User: The target is a MafI family immunity protein from Enterobacterales, possibly a single domain of it. Immunity proteins generally protect a bacterium from a partner toxin. The binder is an antibody Fv made of a VH and a VL, and residues are numbered sequentially along each chain.
Target sequence: MFAERIISFGRKLNGKLDQGLLDGALDYIKFNEEPLALEILCDHICEYDINVSQAEYDEVIELAKDMGFDINDAPYKHMKDLVI
Starting VH and VL: VH: QVQLVQSGAEVKKPGASVKVSCKASGYTFTSQGIHWVRQAPGQGLEWMGTIYTKRGSANYAQKFQGRVSMTRDTSTSTVYMELSSLRYEDTAVYYCARQGGPGDDEPHRGFELTFAYWGQGTLVTVSS VL: QSVLTQPASVSGSPGQSITISCTGTSSNIGRFHLISWYQQHPGKAPKLMIYEVSKRPSGVSSRFSGSKSGNTASLTISGLQAEDEADYYCFSFVRSSKRVFGGGTKLTVL

A model of the two together, with the target as the first chain:
Amino acid sequence: MFAERIISFGRKLNGKLDQGLLDGALDYIKFNEEPLALEILCDHICEYDINVSQAEYDEVIELAKDMGFDINDAPYKHMKDLVI
Amino acid sequence: QVQLVQSGAEVKKPGASVKVSCKASGYTFTSQGIHWVRQAPGQGLEWMGTIYTKRGSANYAQKFQGRVSMTRDTSTSTVYMELSSLRYEDTAVYYCARQGGPGDDEPHRGFELTFAYWGQGTLVTVSS
Amino acid sequence: QSVLTQPASVSGSPGQSITISCTGTSSNIGRFHLISWYQQHPGKAPKLMIYEVSKRPSGVSSRFSGSKSGNTASLTISGLQAEDEADYYCFSFVRSSKRVFGGGTKLTVL
């Protein structure tokens, strides 16, 4: 189950990402759409230029890999440029 | 009022390039991504890619990878789509479209993943 | 590759209800919570009619409604009017932050 890991990552974006966008992305977990939830969340991170720590970046990239995403594709490929 | 105003029609020869512009107004230019969608005569809509207007990076449909370049100029609130090595089948109307976002009057989940506002379209004709 | 499949055409008489279907494939498109619908009149840009399956943006008539069942989303137009004659496209966000349109459906009002 990836739900808890996605939620835990999402909480670290409180105060950084618009709350409506954050809650909207996480809502897809309720529809058993965990891959969609992560993909939308990361798309929002890239779209709204949300800076992440190295630890947050490492966490979400490992989560994406574990879920079977190709981290060389968008949105994940753009996220390393957002590491502060 | 959100507006997207595109450059005028173009006629090009096979092998040339075309660069279509889309000037945005009525909102903060860097707050939303802009997409390019084309439509060949009598055909359906085809998504070409997204430009993230704040960062200037782009995400292209695989079909166009290597031939398309999307850029933006924040000082003029303008995005550009350049398609190179033009072929006869690239004859189409090219639209820019802005995705929805939290600053719009439609505050519900999912709106940000749609094309809320569209340019008027730019006809590109590829002929010899 | 994921494809959103629509019938090529549908027709109806004024005052009737019609339904346009949009079917995703089973394993890599099932974003039925993200399905949106666009109306396009000849020579005009598309207009968003429905998003997230069933939500209507402000200014869109309540005659337009959306629903889903299994792998199929549906756009229903009730009280069909001559101005509803247009092309209709379903659309979704898909993997790798990409977007895809269905093939389009021409609605004719007879």
């Amino acid at each position: 189950m990836f739900a808890e890991r996605i939620i835990s990552f999402g909480r670290k974006l409180n105060g950084k990402l618009d709350q409506g966008l954050l809650d909207g992305a996480l809502d897809y977990i309720k529809f058993n759409e965990e891959p969609l939830a992560l993909e939308i969340l990361c798309d929002h991170i890239c779209e709204y230029d949300i800076n992440v720590s190295q630890a947050e970046y490492d966490e979400v990239i490992e989560l994406a890999k574990d879920m079977g995403f190709d981290i060389n594709d968008a949105p994940y490929k753009h996220m390393k440029d957002l590491v502060i | 009022q959100v507006q997207l105003v595109q450059s005028g029609a173009e006629v090009k020869k096979p092998g040339a390039s075309v660069k279509v512009s889309c000037k945005a107004s009525g909102y903060t230019f860097t707050s939303q991504g802009i997409h390019w969608v084309r439509q060949a005569p009598g055909q359906g809509l085809e998504w070409m890619g997204t430009i993230y207007t704040k960062r200037g990076s782009a995400n292209y449909a695989q079909k166009f990878q290597g031939r398309v370049s999307m850029t933006r100029d924040t000082s003029t609130s303008t995005v550009y789509m350049e398609l190179s090595s033009l072929r006869y089948e690239d004859t189409a109307v090219y639209y820019c479209a802005r995705q929805g976002g939290p600053g719009d009057d439609e505050p519900h989940r999912g709106f940000e993943l749609t094309f809320a506002y569209w340019g008027q379209g730019t006809l590109v004709t590829v002929s010899s | 590759q994921s494809v959103l499949t629509q019938p090529a055409s549908v027709s109806g008489s004024p005052g009737q209800s019609i339904t346009i279907s949009c079917t995703g494939t089973s394993s890599n498109i099932g974003r039925f919570h993200l399905i949106s619908w666009y109306q396009q009149h000849p020579g005009k840009a598309p207009k968003l009619m429905i998003y997230e399956v069933s939500k209507r943006p402000s200014g869109v008539s309540s005659r337009f409604s959306g629903s889903k069942s299994g792998n199929t989303a549906s756009l229903t137009i009730s009280g069909l009017q001559a101005e509803d004659e247009a092309d209709y496209y379903c659309f979704s966000f898909v993997r790798s932050s990409k977007r895809v349109f269905g093939g389009g459906t021409k609605l004719t009002v007879l």
What does the site look like?

Expert: It is mostly helical and strongly acidic. Asp18, Asp27, Glu33, Glu39, Asp43, Glu47, Asp49, Asp73 and Asp81 surround a greasier patch of Leu21, Phe31, Leu36 and Ile40, with Tyr28, His44, Tyr48 and His78 among them. In what follows, antibody residues always carry VH or VL, and the others belong to the target. Every structure and every effect on binding here is a computed prediction, not a measurement, and may be mistaken.

User: Step 1 is VH R55S, in CDR-H2. Is it predicted to reduce the binder's affinity for the target?

Expert: No, predicted affinity stays about the same, so the parent is kept. VH Arg55 forms salt bridges with Asp49 and Asp81, packs on Asp49 and His78, and hydrogen-bonds to the backbone of His78. VH Ser55 only grazes Asp49, and VH Gln32 loses its hydrogen bond to Tyr48. The contacts alone would suggest a loss, so they don't explain this result.

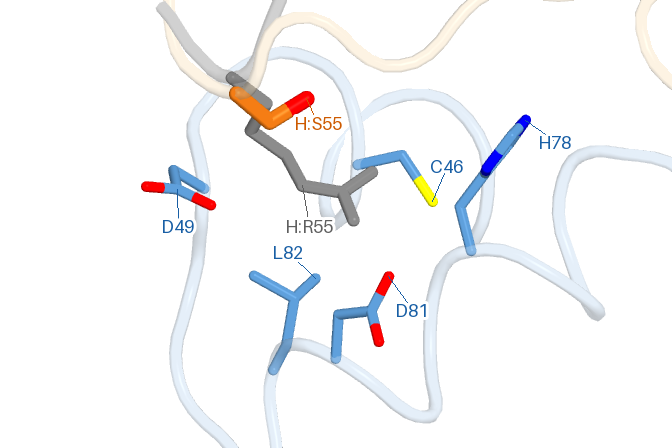
VH R55S near Cys46, Asp49, His78, Asp81 and Leu82, with the old side chain gray, the new one orange and the target's residues blue. In every panel, a dashed line is a polar contact in that particular model; the description keeps to bonds found in a majority of the models.

User: Step 2 is VH R109W, in CDR-H3. Which way should affinity shift?

Expert: Downward; the model expects weaker binding, and the parent stays. VH Arg109 packs on Gly24, Asp27 and Tyr28 and forms a salt bridge with Asp27. VH Trp109 keeps Gly24 and Tyr28 and adds Ile40, but an uncharged ring cannot replace the salt bridge. That loss probably outweighs the added packing.

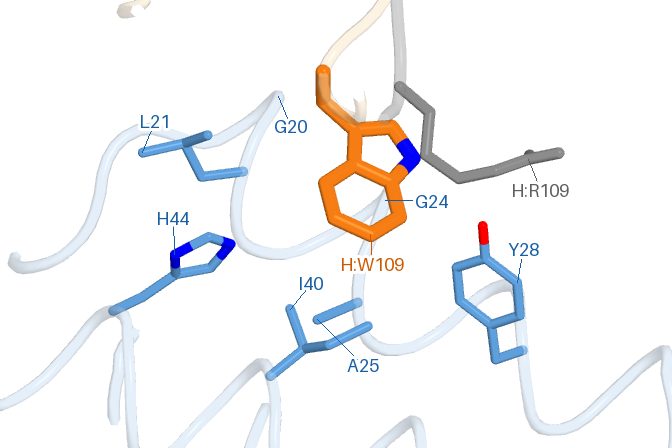
VH R109W near Gly20, Leu21, Gly24, Ala25, Tyr28, Ile40 and His44.

User: Step 3 joins VH S31A in CDR-H1 with VH G110I in CDR-H3. How does the pair alter recognition of the target?

Expert: Recognition is predicted to become far worse, so the parent stays. VH Ser31 makes only slight contact with Glu47 and Tyr48, and VH Gly110 has no steady contact at all. Neither replacement can be placed reliably in the model, so the contacts don't explain the size of the drop. Exchanging glycine for bulky isoleucine may disturb the loop, but the two mutations are not separated.

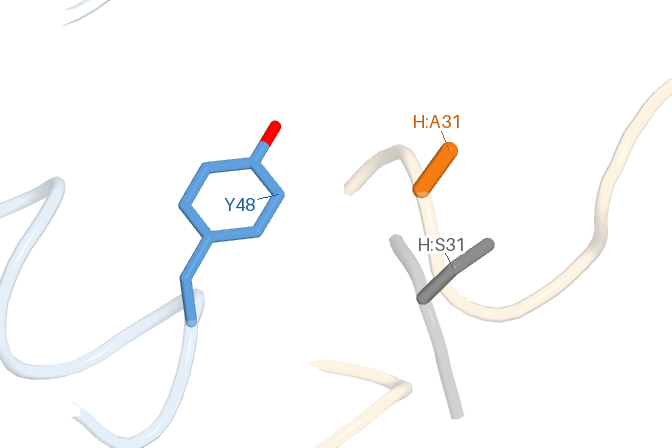
VH S31A near Tyr48.

User: Step 4 is VL L34N + R99Q, in CDR-L1 and CDR-L3. Does it reduce affinity in the prediction?

Expert: Yes, by a large margin, and the parent stays. VL Leu34 packs on Tyr28, Leu36 and Ile40, while VL Arg99 forms a salt bridge with Asp43. Asparagine is polar where the neighbours are greasy, and glutamine has no charge to offer Asp43, so both changes plausibly hurt. The new side chains have no dependable position in the model, and the blame can't be divided.

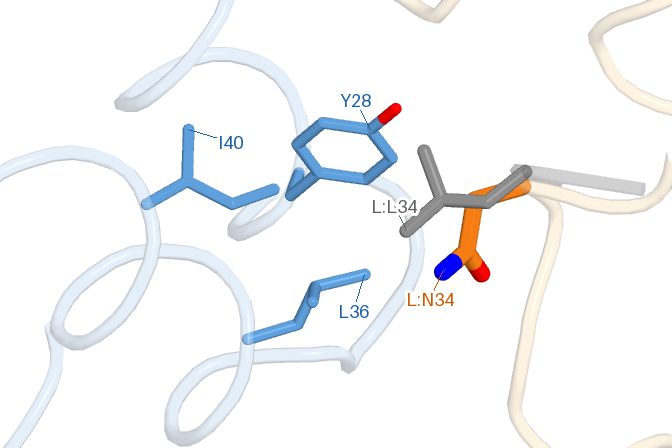
VL L34N near Tyr28, Leu36 and Ile40.

User: Step 5 is VH Q32L + P102I, in CDR-H1 and CDR-H3. Which direction?

Expert: Downward; affinity is predicted to drop, and the parent is retained. VH Gln32 hydrogen-bonds to Tyr48, whereas VH Leu32 can only pack against it. VH Ile102 still packs on Asp18, Leu21 and Tyr48, just as VH Pro102 does. The lost hydrogen bond may contribute, but the pair leaves each mutation's share open.

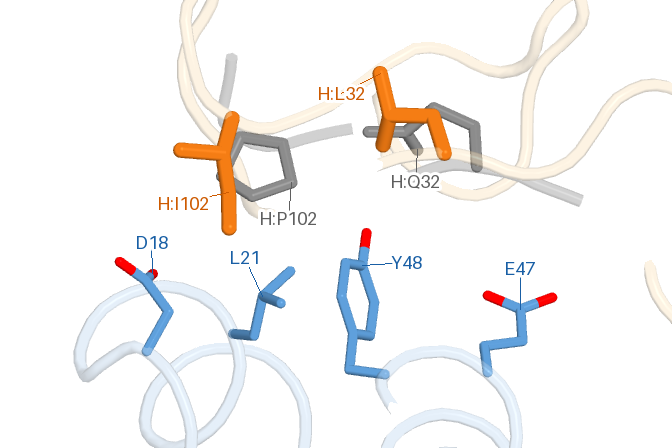
VH P102I and Q32L near Asp18, Leu21, Glu47 and Tyr48.

User: Step 6 is VH S31K + E112D, in CDR-H1 and CDR-H3. How does that change recognition?

Expert: Recognition is predicted to improve, and this design becomes the new parent. VH Lys31 touches Glu47 and Tyr48 as lightly as VH Ser31 did, though its positive charge may suit the acidic surroundings. VH Glu112 packs on Leu21 and His44; the shorter VH Asp112 keeps Leu21 and hydrogen-bonds to His44. The gain belongs to the pair, since neither mutation is tested alone.

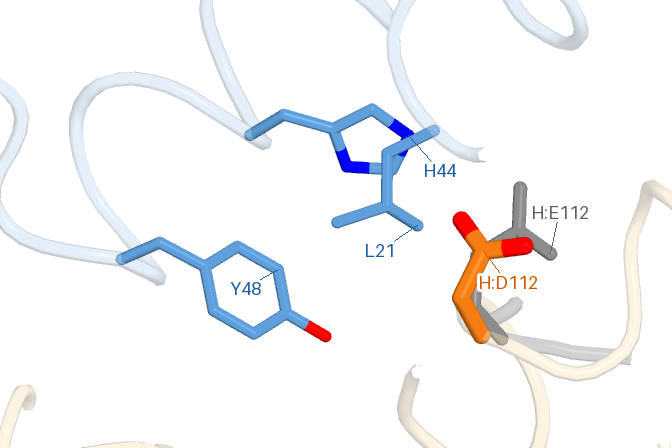
VH E112D near Leu21, His44 and Tyr48.

User: Step 7, on that new parent, is VL H33N + R95S, in CDR-L1 and CDR-L3. Is affinity predicted to fall?

Expert: Yes, far down, so the parent holds. VL His33 packs on Tyr28, Phe31 and Glu33 and hydrogen-bonds to Glu33. VL Asn33 merely brushes Glu33, perhaps because it lacks the aromatic ring that suits Tyr28 and Phe31. VL residue 95 makes slight contact with Glu39 either way. This step cannot say which mutation does the damage.

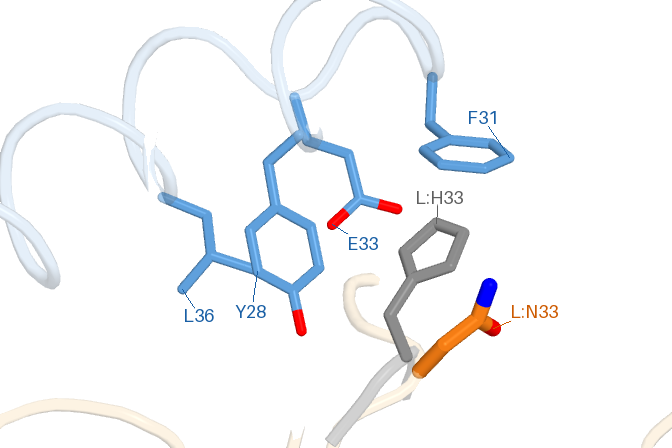
VL H33N near Tyr28, Phe31, Glu33 and Leu36.

User: Step 8 is VH Y52L + A58S, both in CDR-H2. Predict the direction.

Expert: Sharply downward; the parent stays. VH Tyr52 packs on Cys46, Glu47 and His78, and VH Leu52 loses His78. VH Ala58 gives a backbone hydrogen bond to His78, which VH Ser58 replaces with only light contact. Losing the aromatic ring beside His78 may matter, but the two mutations share the result.

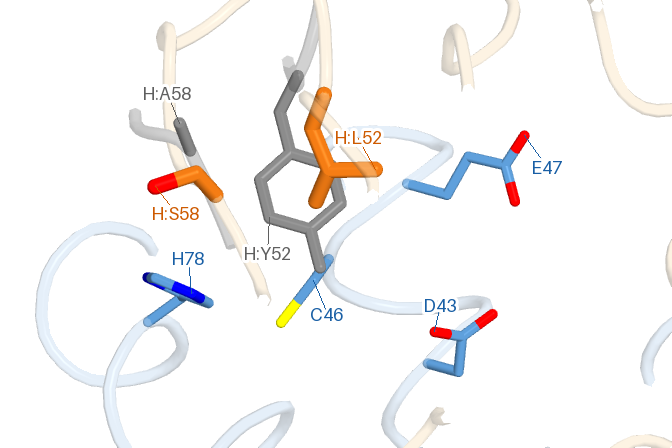
VH Y52L and A58S near Asp43, Cys46, Glu47 and His78.

User: Step 9 is VH G33H + K54H, in CDR-H1 and CDR-H2. How is recognition altered?

Expert: It is predicted to be far worse, and the parent remains. VH Gly33 hydrogen-bonds to Glu47 through its own backbone. VH His33 packs on Glu47 and uses its side chain to hydrogen-bond to that residue's backbone. VH Lys54 packs on Asp49 and forms a salt bridge with it, but VH His54 hardly reaches it. VH Tyr52 also loses its packing on Cys46 and His78. The missing salt bridge is one likely cost, and the bulk added at VH 33 may be another.

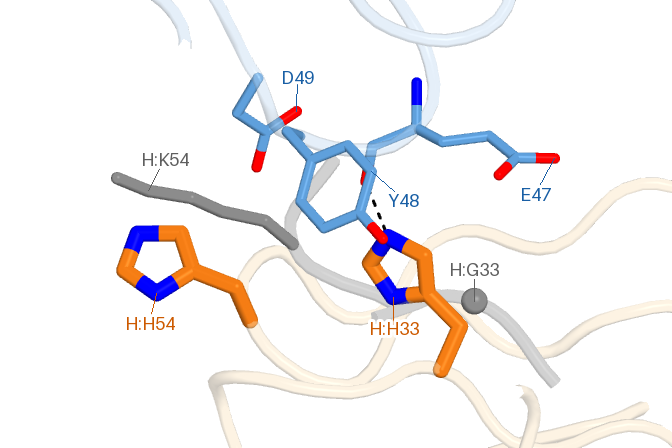
VH G33H and K54H near Glu47, Tyr48 and Asp49.

User: Step 10 is VH S57G + VL R31K, in CDR-H2 and CDR-L1. Does it reduce affinity?

Expert: No, affinity is predicted to be about level, and the parent is kept. VH residue 57 touches His78 lightly before and after. VL Arg31 packs on Leu36 and forms a salt bridge with Glu39, while VL Lys31 packs on Glu33 instead. Lysine keeps the positive charge, which may be enough among these acids.

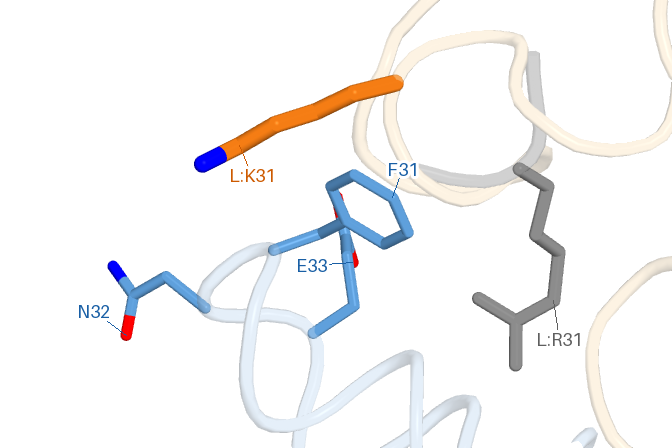
VL R31K near Phe31, Asn32 and Glu33, with the old binder laid onto the new pose.

User: Step 11 is VH Y52F + VL G30P, in CDR-H2 and CDR-L1. Which way does affinity go?

Expert: Downward, according to the prediction, and the parent stays. VH Phe52 packs on the same Cys46, Glu47 and His78 as VH Tyr52, and VL residue 30 remains in slight contact with Glu33 and Leu36. These contacts don't explain the drop. Phenylalanine lacks tyrosine's hydroxyl and proline is stiffer than glycine, so either could be responsible.

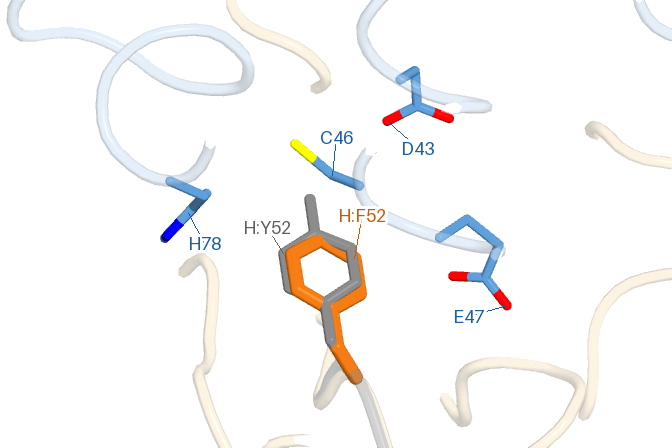
VH Y52F near Asp43, Cys46, Glu47 and His78.

User: Step 12 is VL L34E alone, in CDR-L1. How does it affect recognition?

Expert: Recognition is predicted to worsen, so the parent stays. VL Leu34 packs on Tyr28, Leu36 and Ile40. VL Glu34 gains a hydrogen bond to Tyr28 but gives up the packing. A charged side chain is probably a poor match for Leu36 and Ile40, and here no second mutation clouds the result.

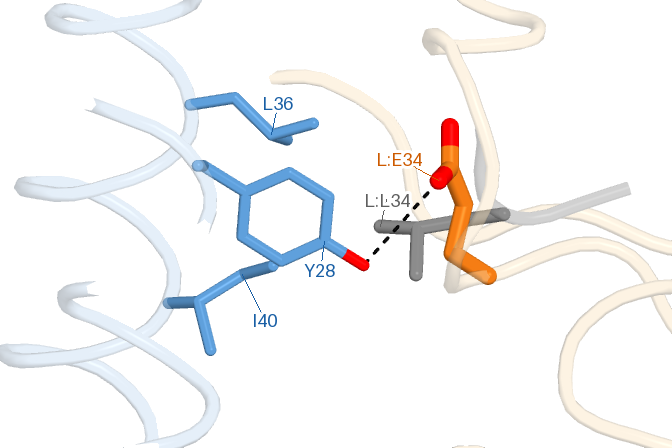
VL L34E near Tyr28, Leu36 and Ile40.

User: Step 13 is VL H33N without its earlier companion. Does it still reduce affinity?

Expert: Yes, the predicted loss is again large, and the parent remains. VL Asn33 packs on Tyr28 and forms a backbone hydrogen bond to it, but loses VL His33's contacts with Phe31 and Glu33. Asparagine probably cannot replace the aromatic ring. H33N alone is therefore enough for a severe drop, while the effect of R95S remains unknown.

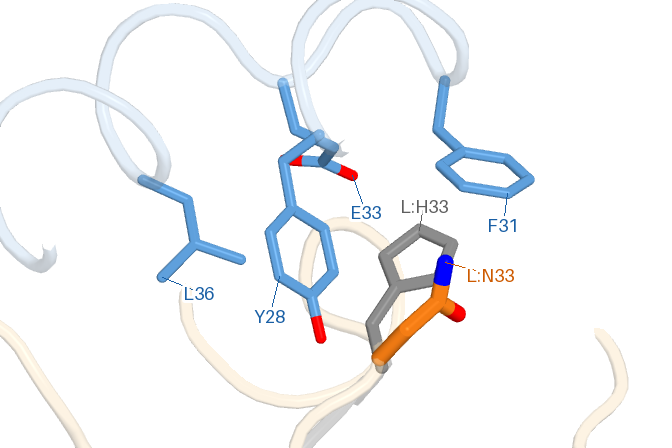
VL H33N on its own, near Tyr28, Phe31, Glu33 and Leu36.

User: Step 14 is VL E52Y + S97D, in CDR-L2 and CDR-L3. Predict the shift.

Expert: Far downward; the parent is unchanged. VL Glu52 hydrogen-bonds to Tyr28, and VL Ser97 to Asp43. Neither new side chain settles into a trustworthy position. VL Asp97 would bring a negative charge towards the like-charged Asp43, a plausible source of repulsion, though E52Y may also contribute.

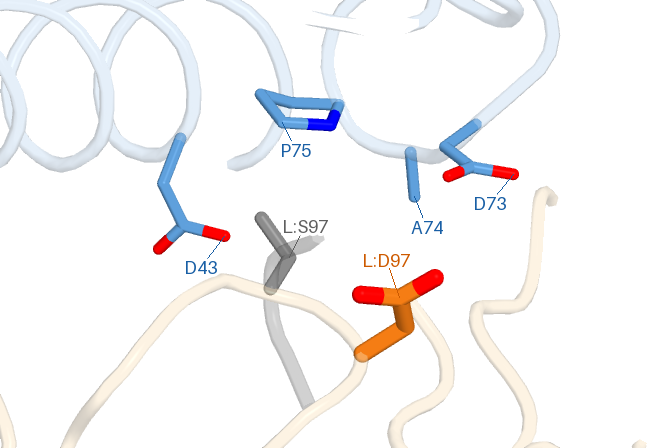
VL S97D near Asp43, Asp73, Ala74 and Pro75.

User: Step 15 is VH P102L + VL S96R, both in CDR3 loops. How does recognition change?

Expert: It is predicted to become far worse, and the parent stays. VH Leu102 packs on Asp18, Leu21 and Tyr48, as VH Pro102 does. VL Arg96 keeps the backbone hydrogen bond to Glu39 and trades VL Ser96's hydrogen bond to Asp73 for a salt bridge. Elsewhere, VL Lys98 loses its own salt bridge with Asp73, and VH Ala58 its backbone hydrogen bond to His78. Those losses may contribute, but the contacts at the mutated positions don't account for so large a fall.

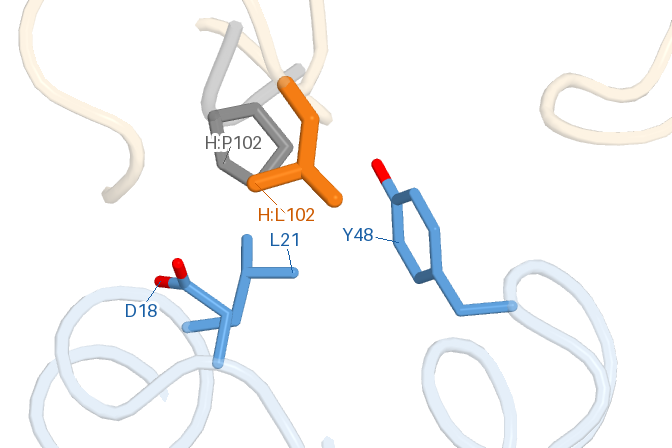
VH P102L near Asp18, Leu21 and Tyr48.

User: Step 16 is VH Q99L, in CDR-H3. Does it lower affinity?

Expert: No, it is predicted to raise it, and this design becomes the parent. VH Gln99 only skims Glu47, while VH Leu99 packs on it, and VH His35 gains a hydrogen bond to Glu47. Three contacts disappear: VH Ala58's backbone hydrogen bond to His78, VH Asp112's hydrogen bond to His44, and VL Lys98's salt bridge with Asp73. Leucine's greasier side chain probably favours burial here.

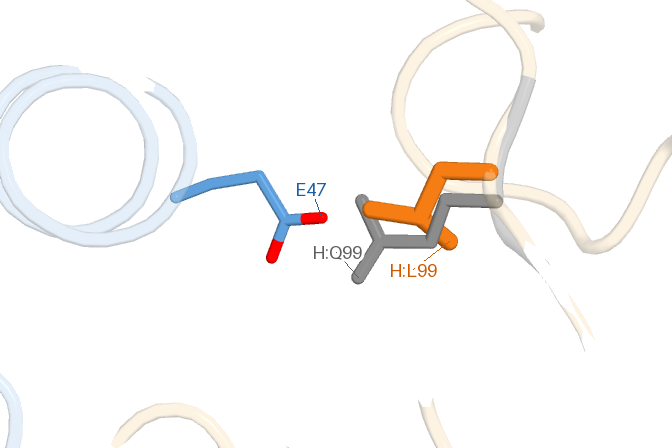
VH Q99L near Glu47.

User: Step 17 is VH L99V + R109F, both in CDR-H3. In which direction does affinity move?

Expert: Downward, by prediction, so the parent stands. The smaller VH Val99 barely meets Glu47. VH Phe109 packs on Leu21, Gly24, Ala25, Tyr28, Ile40 and His44, but loses VH Arg109's salt bridge with Asp27. Hydrogen bonds from VH Gln32 and the VH Gly100 backbone to Tyr48, and from VH His35 to Glu47, also vanish. The lost charge pairing is a likely factor, as with R109W, but L99V may share the blame.

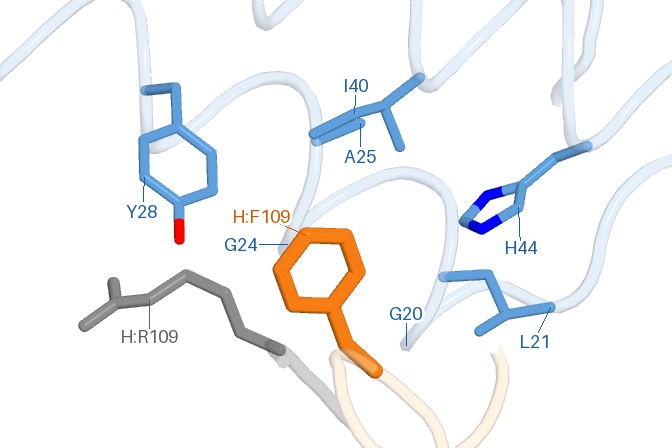
VH R109F near Gly20, Leu21, Gly24, Ala25, Tyr28, Ile40 and His44.

User: Which design finishes best?

Expert: The one from step 16, which carries VH S31K, Q99L and E112D. It is predicted to bind far better than the starting antibody.
Final VH and VL: VH: QVQLVQSGAEVKKPGASVKVSCKASGYTFTKQGIHWVRQAPGQGLEWMGTIYTKRGSANYAQKFQGRVSMTRDTSTSTVYMELSSLRYEDTAVYYCARLGGPGDDEPHRGFDLTFAYWGQGTLVTVSS VL: QSVLTQPASVSGSPGQSITISCTGTSSNIGRFHLISWYQQHPGKAPKLMIYEVSKRPSGVSSRFSGSKSGNTASLTISGLQAEDEADYYCFSFVRSSKRVFGGGTKLTVL

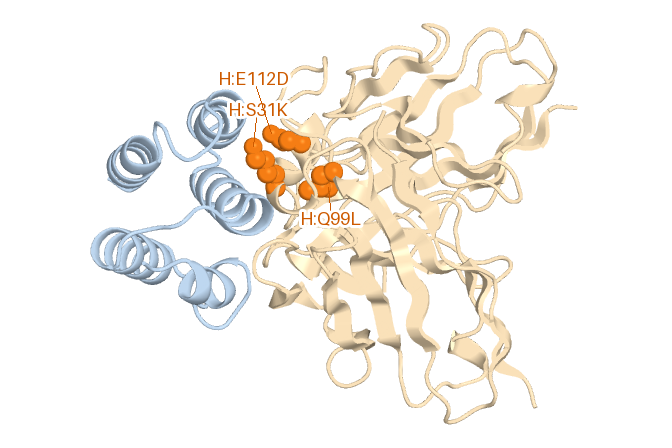
The whole final complex, with the target pale blue, the binder pale orange and the side chains that differ from the start shown as orange spheres.

User: So what does this target want from a binder?

Expert: The predictions favor positive charge facing its acids and greasy or aromatic side chains over its helical patch. The clearest case for charge is VH 109, where arginine pairs with Asp27: tryptophan alone does worse, and so does phenylalanine alongside L99V. VH Lys54 opposite Asp49 and VL Arg99 opposite Asp43 fit the same pattern, though both were changed only in pairs. Not every charge counts equally, since VH R55S costs nothing noticeable.

For the patch, VL 34 favors leucine against Tyr28, Leu36 and Ile40; glutamate alone is worse, and asparagine fails in a pair. VL 33 favors histidine beside Tyr28 and Phe31, and asparagine is harmful even alone. VH 99 favors leucine over glutamine against Glu47, while valine's share in its losing pair is unclear. Tyrosine at VH 52 and proline at VH 102 look worth keeping, but every test there was paired. Lysine at VH 31 with aspartate at VH 112 is favored only as a combination.

What to avoid, then, is polar or acidic side chains against Leu36 and Ile40, trading the Asp27 salt bridge for extra packing and, more tentatively, new negative charge near Asp43 or added bulk at VH 33 and VH 110.